# Nanobody design against Neptunomonas FliO/FliZ

The target was the flagellar protein FliO/FliZ from Neptunomonas, possibly a single domain of it.

Target sequence: MTWFVLVVIVMAGLGYWNWQKTQDQLQVLRNSSFNITADLKGEPRLVIDSTQRQLALVSPQGYRIIPMSAIVHSEMEFDRGVQIDKNFRIELQLIMSERSAGPVVYENETLARAALEKLHSALR

Starting nanobody, numbered sequentially along the chain: EVKLVESGGGLVQPGGSLRLSCAASGSISILAVMGWYRQTPGKQRDLVADILVNGRTGYGDSVKGRFTISRDNTKNTVYLQMNSLKPEDTAVYYCYGWDGQFNLYWGQGTQVTVSS

Co-folded model of the target and the binder:
Amino acid sequence: MTWFVLVVIVMAGLGYWNWQKTQDQLQVLRNSSFNITADLKGEPRLVIDSTQRQLALVSPQGYRIIPMSAIVHSEMEFDRGVQIDKNFRIELQLIMSERSAGPVVYENETLARAALEKLHSALR
Amino acid sequence: EVKLVESGGGLVQPGGSLRLSCAASGSISILAVMGWYRQTPGKQRDLVADILVNGRTGYGDSVKGRFTISRDNTKNTVYLQMNSLKPEDTAVYYCYGWDGQFNLYWGQGTQVTVSS
């Protein structure tokens, strides 16, 4: 019991620290010329600037700006589970890149699908 | 170390034309995306046009049909032909490039003024 409570407290502290670092990076992004017009959430955090037609992936370590025109394809993926599917994520295929930009992970299919719909709308 | 050098801006009457050029120099092979943004004082930058390494182009709604973007991959240079210019096209035009990975590069900006 006491050991388990200590582990939970440590994990919560690490989670808060990562959340705070992501908020710091979002503020750095806001101080740049990037204007967040849509927050698609996710991890890393996916944000949209429809005016400049850019998107950004924001993590505790920094942010990455990607021109919308560089995105060749975007889709939701997931892993099959025993009773439920899991690890819902959005993958972004970029021009001239062997690796996708992502994954952007969501807690469930509903959130991932909603984010994908918003993403497709912003891309067109 | 990539540097983007713009040229071709200036003053022109409504209905006139200008051609902007932007050359990328430095130790880079090719930029995956090149293009232009423009910024009017007190407003955010707008995408004017961009062109991918494969030749695919995109235009902002307000310039579609009037502006034409092209690139010469052997010179790492992008061109913007601006026709039928209107006073609302007055802005600082910034060249940009994206390397296909993590880096966006910006030019110094060139003033375009459309005025009688």

All structures and binding effects described here were predicted by computation, not measured.

## The CDR loops

The first round changed I to T at position 30 and L to Y at position 52. With both in place, the binder was predicted to bind far more loosely. In CDR1, I30 had grazed target M96, while L52 in CDR2 had rested against target S69 and I95. Tyrosine may have been too bulky there, but the variant had no reliable pose and neither substitution was tested alone.

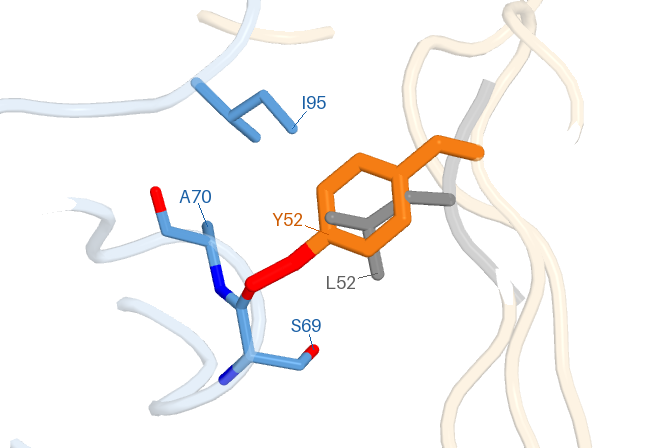
L to Y at position 52, with the old side chain in gray, the new one in orange and target S69, A70 and I95 in blue. Each close-up shows one of several predicted models, with close polar atoms joined by dashes; the text follows the consensus of the predictions, so the two can differ.

With D to T at position 50 and L to I at position 104, predicted binding was far weaker than for the starting design. D50 had hydrogen-bonded to target S69, and L104 had packed against target I65. Both new side chains branch close to the backbone and may have fitted poorly, though no dependable pose emerged to show it.

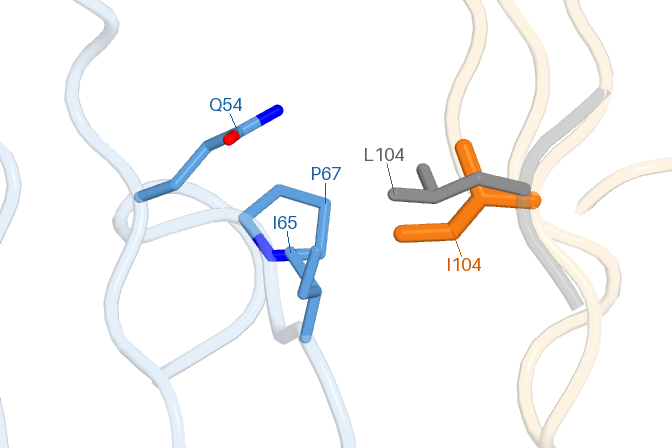
L to I at position 104, overlaid on the earlier pose, with target Q54, I65 and P67.

The variant with Y to W at position 59 and G to T at position 100 was expected to gain affinity, and became the current lead. W59 brushed target R53, where tyrosine had made no lasting contact. G100 had skimmed target R64, whereas T100 packed against target M96. Binder F102 gained packing with target I66, L94 and A101, which may have outweighed the loss of binder Q101's backbone hydrogen bond to target R64.

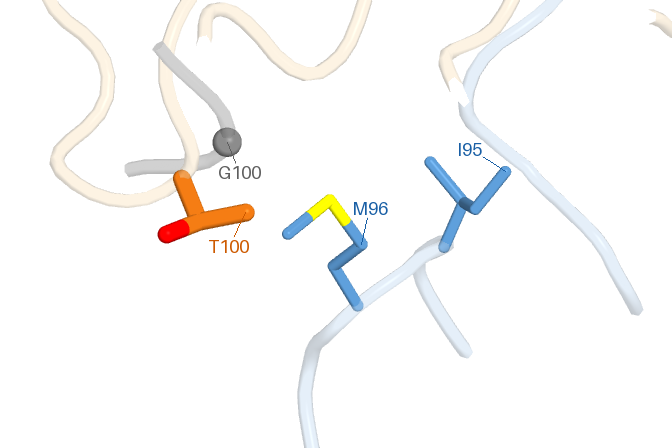
G to T at position 100, with target I95 and M96.

The next round assessed Y to E at position 96 and F to Q at position 102. Modelled binding was about as strong as for the current lead, which was kept. Position 96 traded a faint contact with target P67 for a hydrogen bond to target Q54. Q102 still packed against target R64 and L94, but exchanged I66 and A101 for hydrogen bonds to target R64 and S97. Polar gains may have balanced hydrophobic losses.

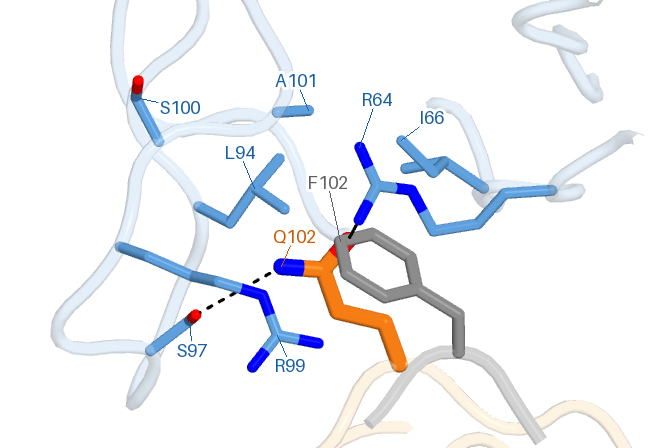
F to Q at position 102, with target R64, I66, L94, S97 and A101.

Once W to H at position 59 and W to Q at position 98 were introduced, the binder was predicted to hold the target far more loosely, and could not be placed with confidence. W59 had hardly touched the target, but W98 had packed against target I66, P67, A70 and L94 and hydrogen-bonded to the backbone of target I65. Losing the ring at position 98 was therefore the likelier cause.

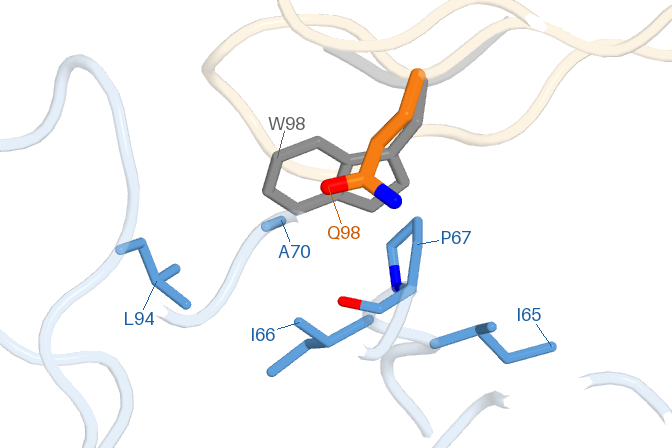
W to Q at position 98, overlaid on the earlier pose, with target I65, I66, P67, A70 and L94.

## CDR2 and target S69 and R53

With D to K at position 50 alone, the binder was expected to bind far less tightly. No credible pose remained. A long, positive lysine probably could not fit where the short, negative aspartate had accepted a hydrogen bond from target S69.

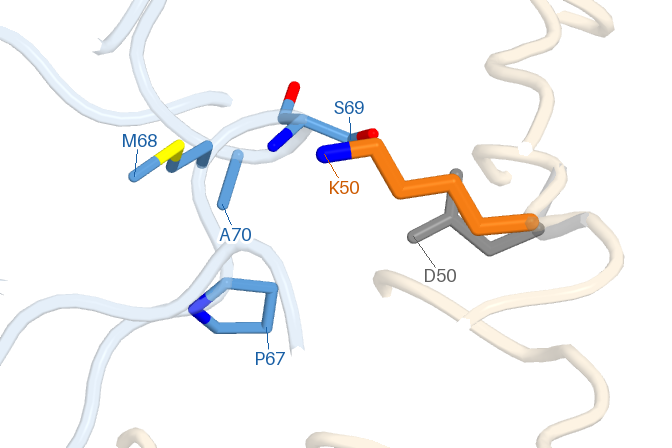
D to K at position 50, overlaid on the earlier pose, with target P67, M68, S69 and A70.

The variant with R to S at position 56 was predicted to keep roughly the affinity of the current lead, and did not replace it. Neither side chain made a stable contact with the target.

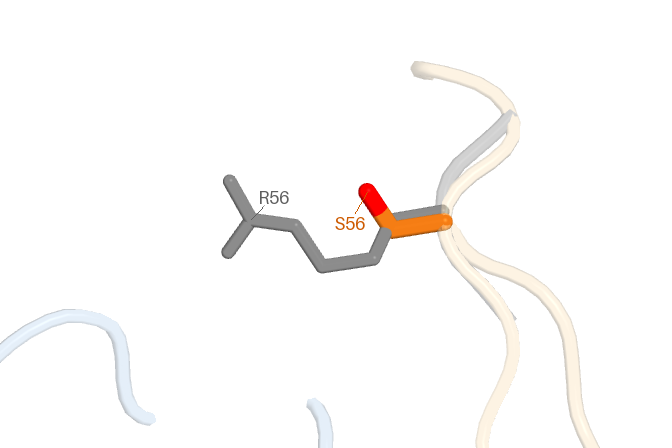
R to S at position 56, with no target residue near enough to be drawn.

For D to Y at position 50 together with L to Y at position 104, computed binding was far weaker than for the current lead. Large rings replaced the aspartate bonded to target S69 and the leucine lying against target I65. Crowding was plausible, but the pose was too uncertain to confirm it.

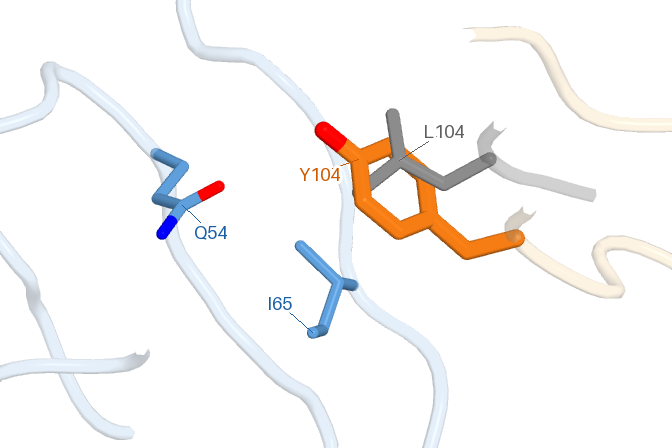
L to Y at position 104, with target Q54 and I65.

After D to N at position 50, the binder was predicted to bind far more loosely. Asparagine kept the hydrogen bond to target S69. However, binder Y37 and Q44 lost their hydrogen bonds to target Q54 and N35, respectively, and binder W98 came away from target L94. Since asparagine is similar in size but neutral, the charged carboxylate itself seemed to matter, for reasons the local contact did not reveal.

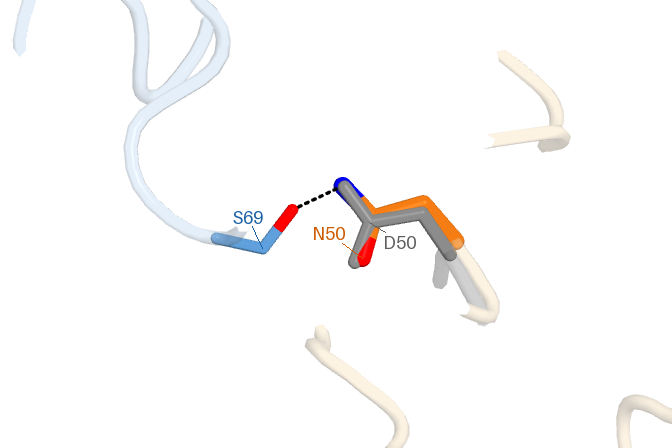
D to N at position 50, with target S69.

With R to S at position 56 and W to R at position 59, predicted binding was tighter, and the variant became the current lead. Position 56 still had no steady contact, and its substitution had been neutral alone, which pointed to R59. The arginine packed against target R53, which tryptophan had only brushed. Arginines can stack despite their like charges, so the packing may have outweighed the repulsion.

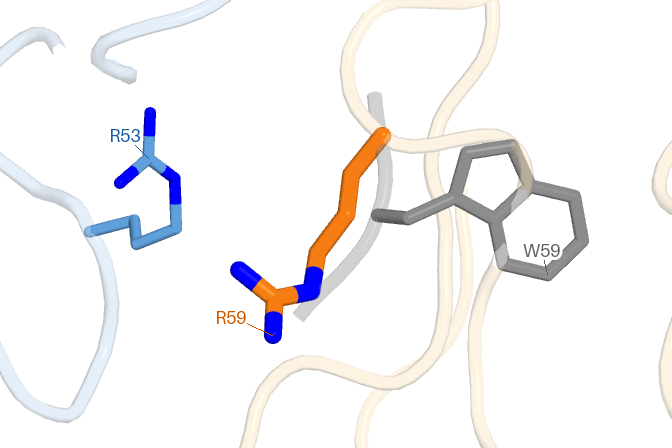
W to R at position 59, with target R53.

The variant with R to Y at position 59 and L to V at position 104 was expected to lose affinity. Y59 gave up the contact with target R53, while V104 still packed against target I65 and binder V33 gained contact with target P67. The lost arginine packing was a plausible cause, though the shorter valine may have contributed.

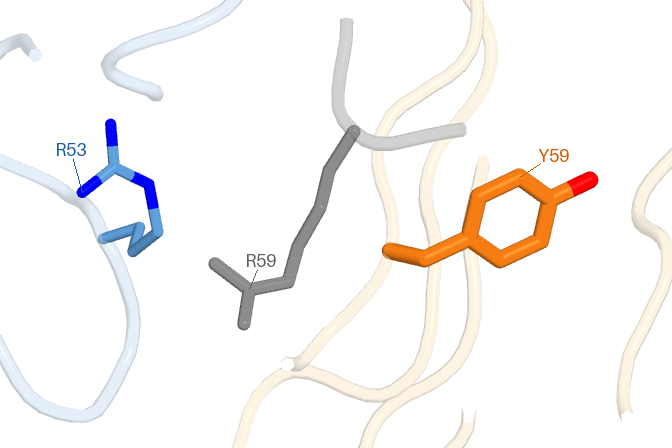
R to Y at position 59, with target R53.

## The target surface from I65 to A70 and L94 to M96

The following round assessed I to L at position 30. In the model it bound about as strongly as the current lead, which stayed. I30 had packed against target M96 in that lead and L30 made no steady contact, so this packing appeared dispensable.

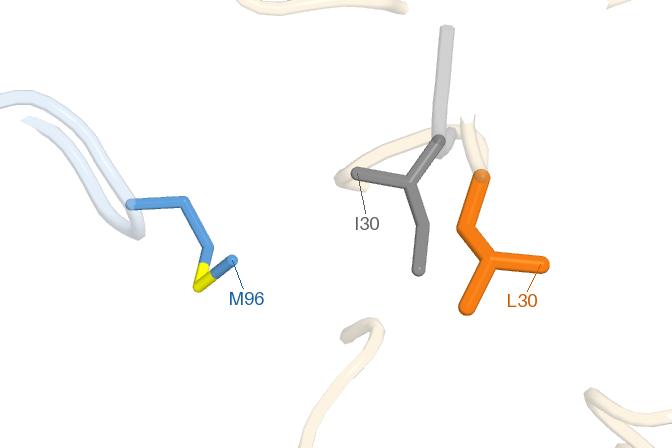
I to L at position 30, with target M96.

Once V to I at position 33 and D to G at position 50 were made, predicted binding became far looser, with no trustworthy pose. V33 had lain against target A70, and glycine had no side chain to bond with target S69. The earlier substitutions at position 50 suggested that losing the aspartate was enough to explain this.

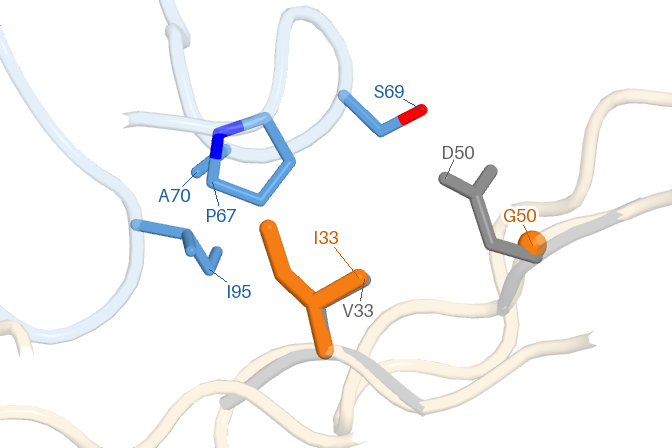
V to I at position 33 and D to G at position 50, overlaid on the earlier pose, with target P67, S69, A70 and I95.

With L to S at position 52 and W to E at position 98, the binder was expected to bind far less tightly, and its placement was uncertain. L52 had packed against target S69, and W98 had covered target I66, P67, A70 and L94. A charged glutamate probably suited that nonpolar patch poorly.

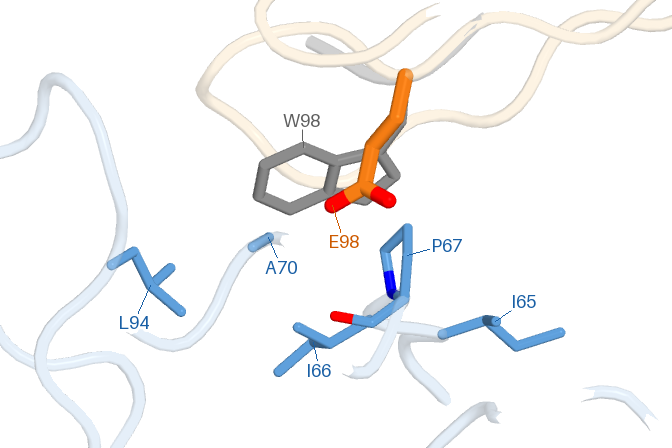
W to E at position 98, overlaid on the earlier pose, with target I65, I66, P67, A70 and L94.

The variant with L to T at position 52 and W to I at position 98 was predicted to lose a great deal of affinity, and had no reliable pose. Isoleucine is hydrophobic, but lacks tryptophan's breadth and its ring NH, the likely donor to the backbone of target I65. Shortening L52 beside target S69 may also have hurt.

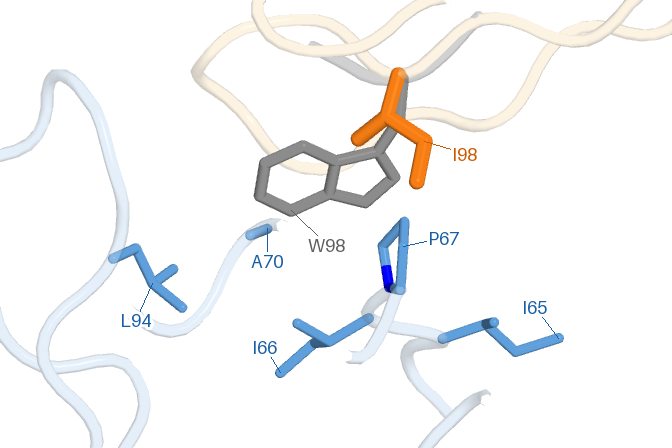
W to I at position 98, overlaid on the earlier pose, with target I65, I66, P67, A70 and L94.

For W to M at position 98 with F to Q at position 102, computed binding was far weaker than for the current lead, and no clear pose emerged. Both rings had packed against target I66 and L94. Q102 had been tolerated earlier alongside E96, so suspicion fell mainly on the loss of W98.

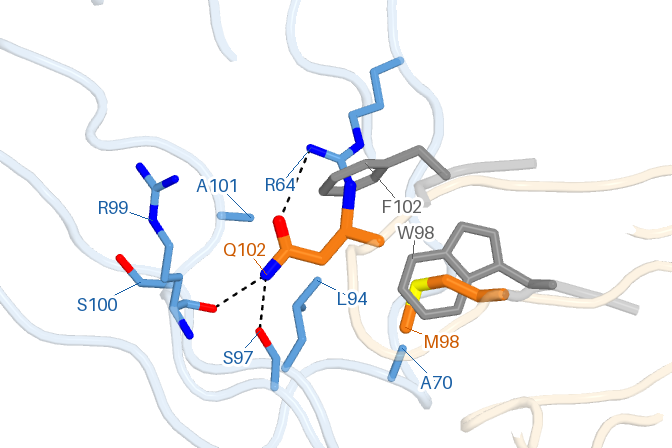
W to M at position 98 and F to Q at position 102, with target R64, A70, L94 and S97.

## The base of CDR3 and the framework

After Y to N at position 96, the binder was predicted to bind more tightly, and this became the current lead. Y96 had packed against target P67, whereas N96 only grazed target Q54. Binder V33 shifted from target A70 to P67, and the backbones of binder R45 and L47 gained hydrogen bonds to target T51. Binder Y37 lost its bond to the backbone of target Q52, and binder Q44 its bond to target N35. The smaller residue may have let the framework settle more favorably.

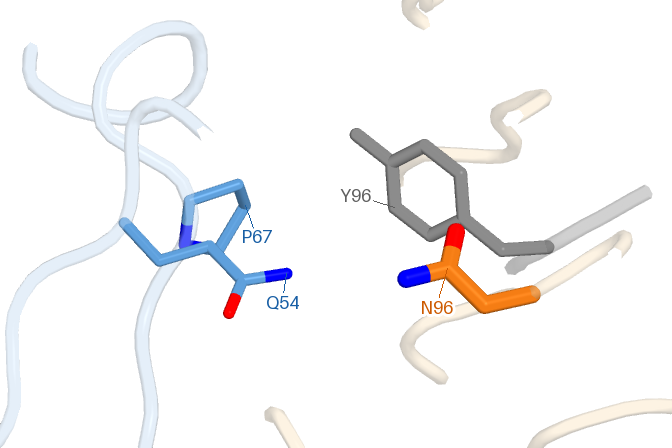
Y to N at position 96, with target Q54 and P67.

## The whole interface

That last variant was the best overall, with far stronger predicted binding than the start. It carried the new residues S56, R59, N96 and T100.

Final sequence: EVKLVESGGGLVQPGGSLRLSCAASGSISILAVMGWYRQTPGKQRDLVADILVNGSTGRGDSVKGRFTISRDNTKNTVYLQMNSLKPEDTAVYYCNGWDTQFNLYWGQGTQVTVSS

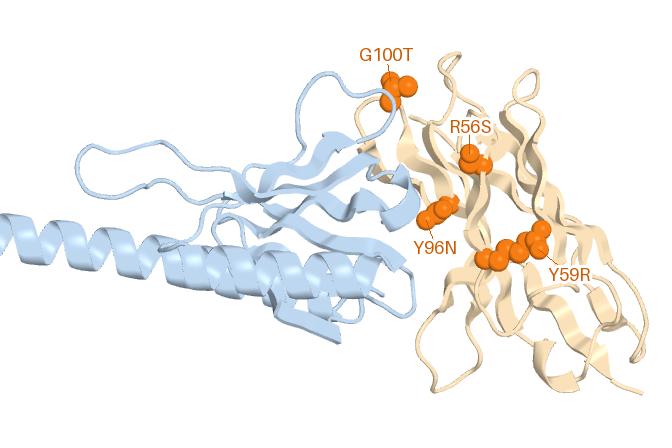
The final complex, with the target in pale blue, the binder in pale orange and side chains that differ from the start as orange spheres.

The predictions favored a binder with aspartate at position 50, bonded to target S69, and tryptophan at position 98, covering target I66 and P67 and bonded to the I65 backbone. Around them, nonpolar binder residues V33, L52, V53, F102 and L104, together with T100, met the target surface spanning I65 to A70 and L94 to M96. Arginine was favored at position 59 against target R53, as was asparagine over tyrosine at position 96, with framework Y37, R45 and L47 engaging target T51 to Q54.

Binder positions 30 and 56 tolerated the single substitutions tried. The changes to avoid, by these predictions, were replacing D50, even with asparagine, and replacing W98, although that was only tried in pairs. Substitutions at L52 and L104 also warranted caution, but their separate effects were never established.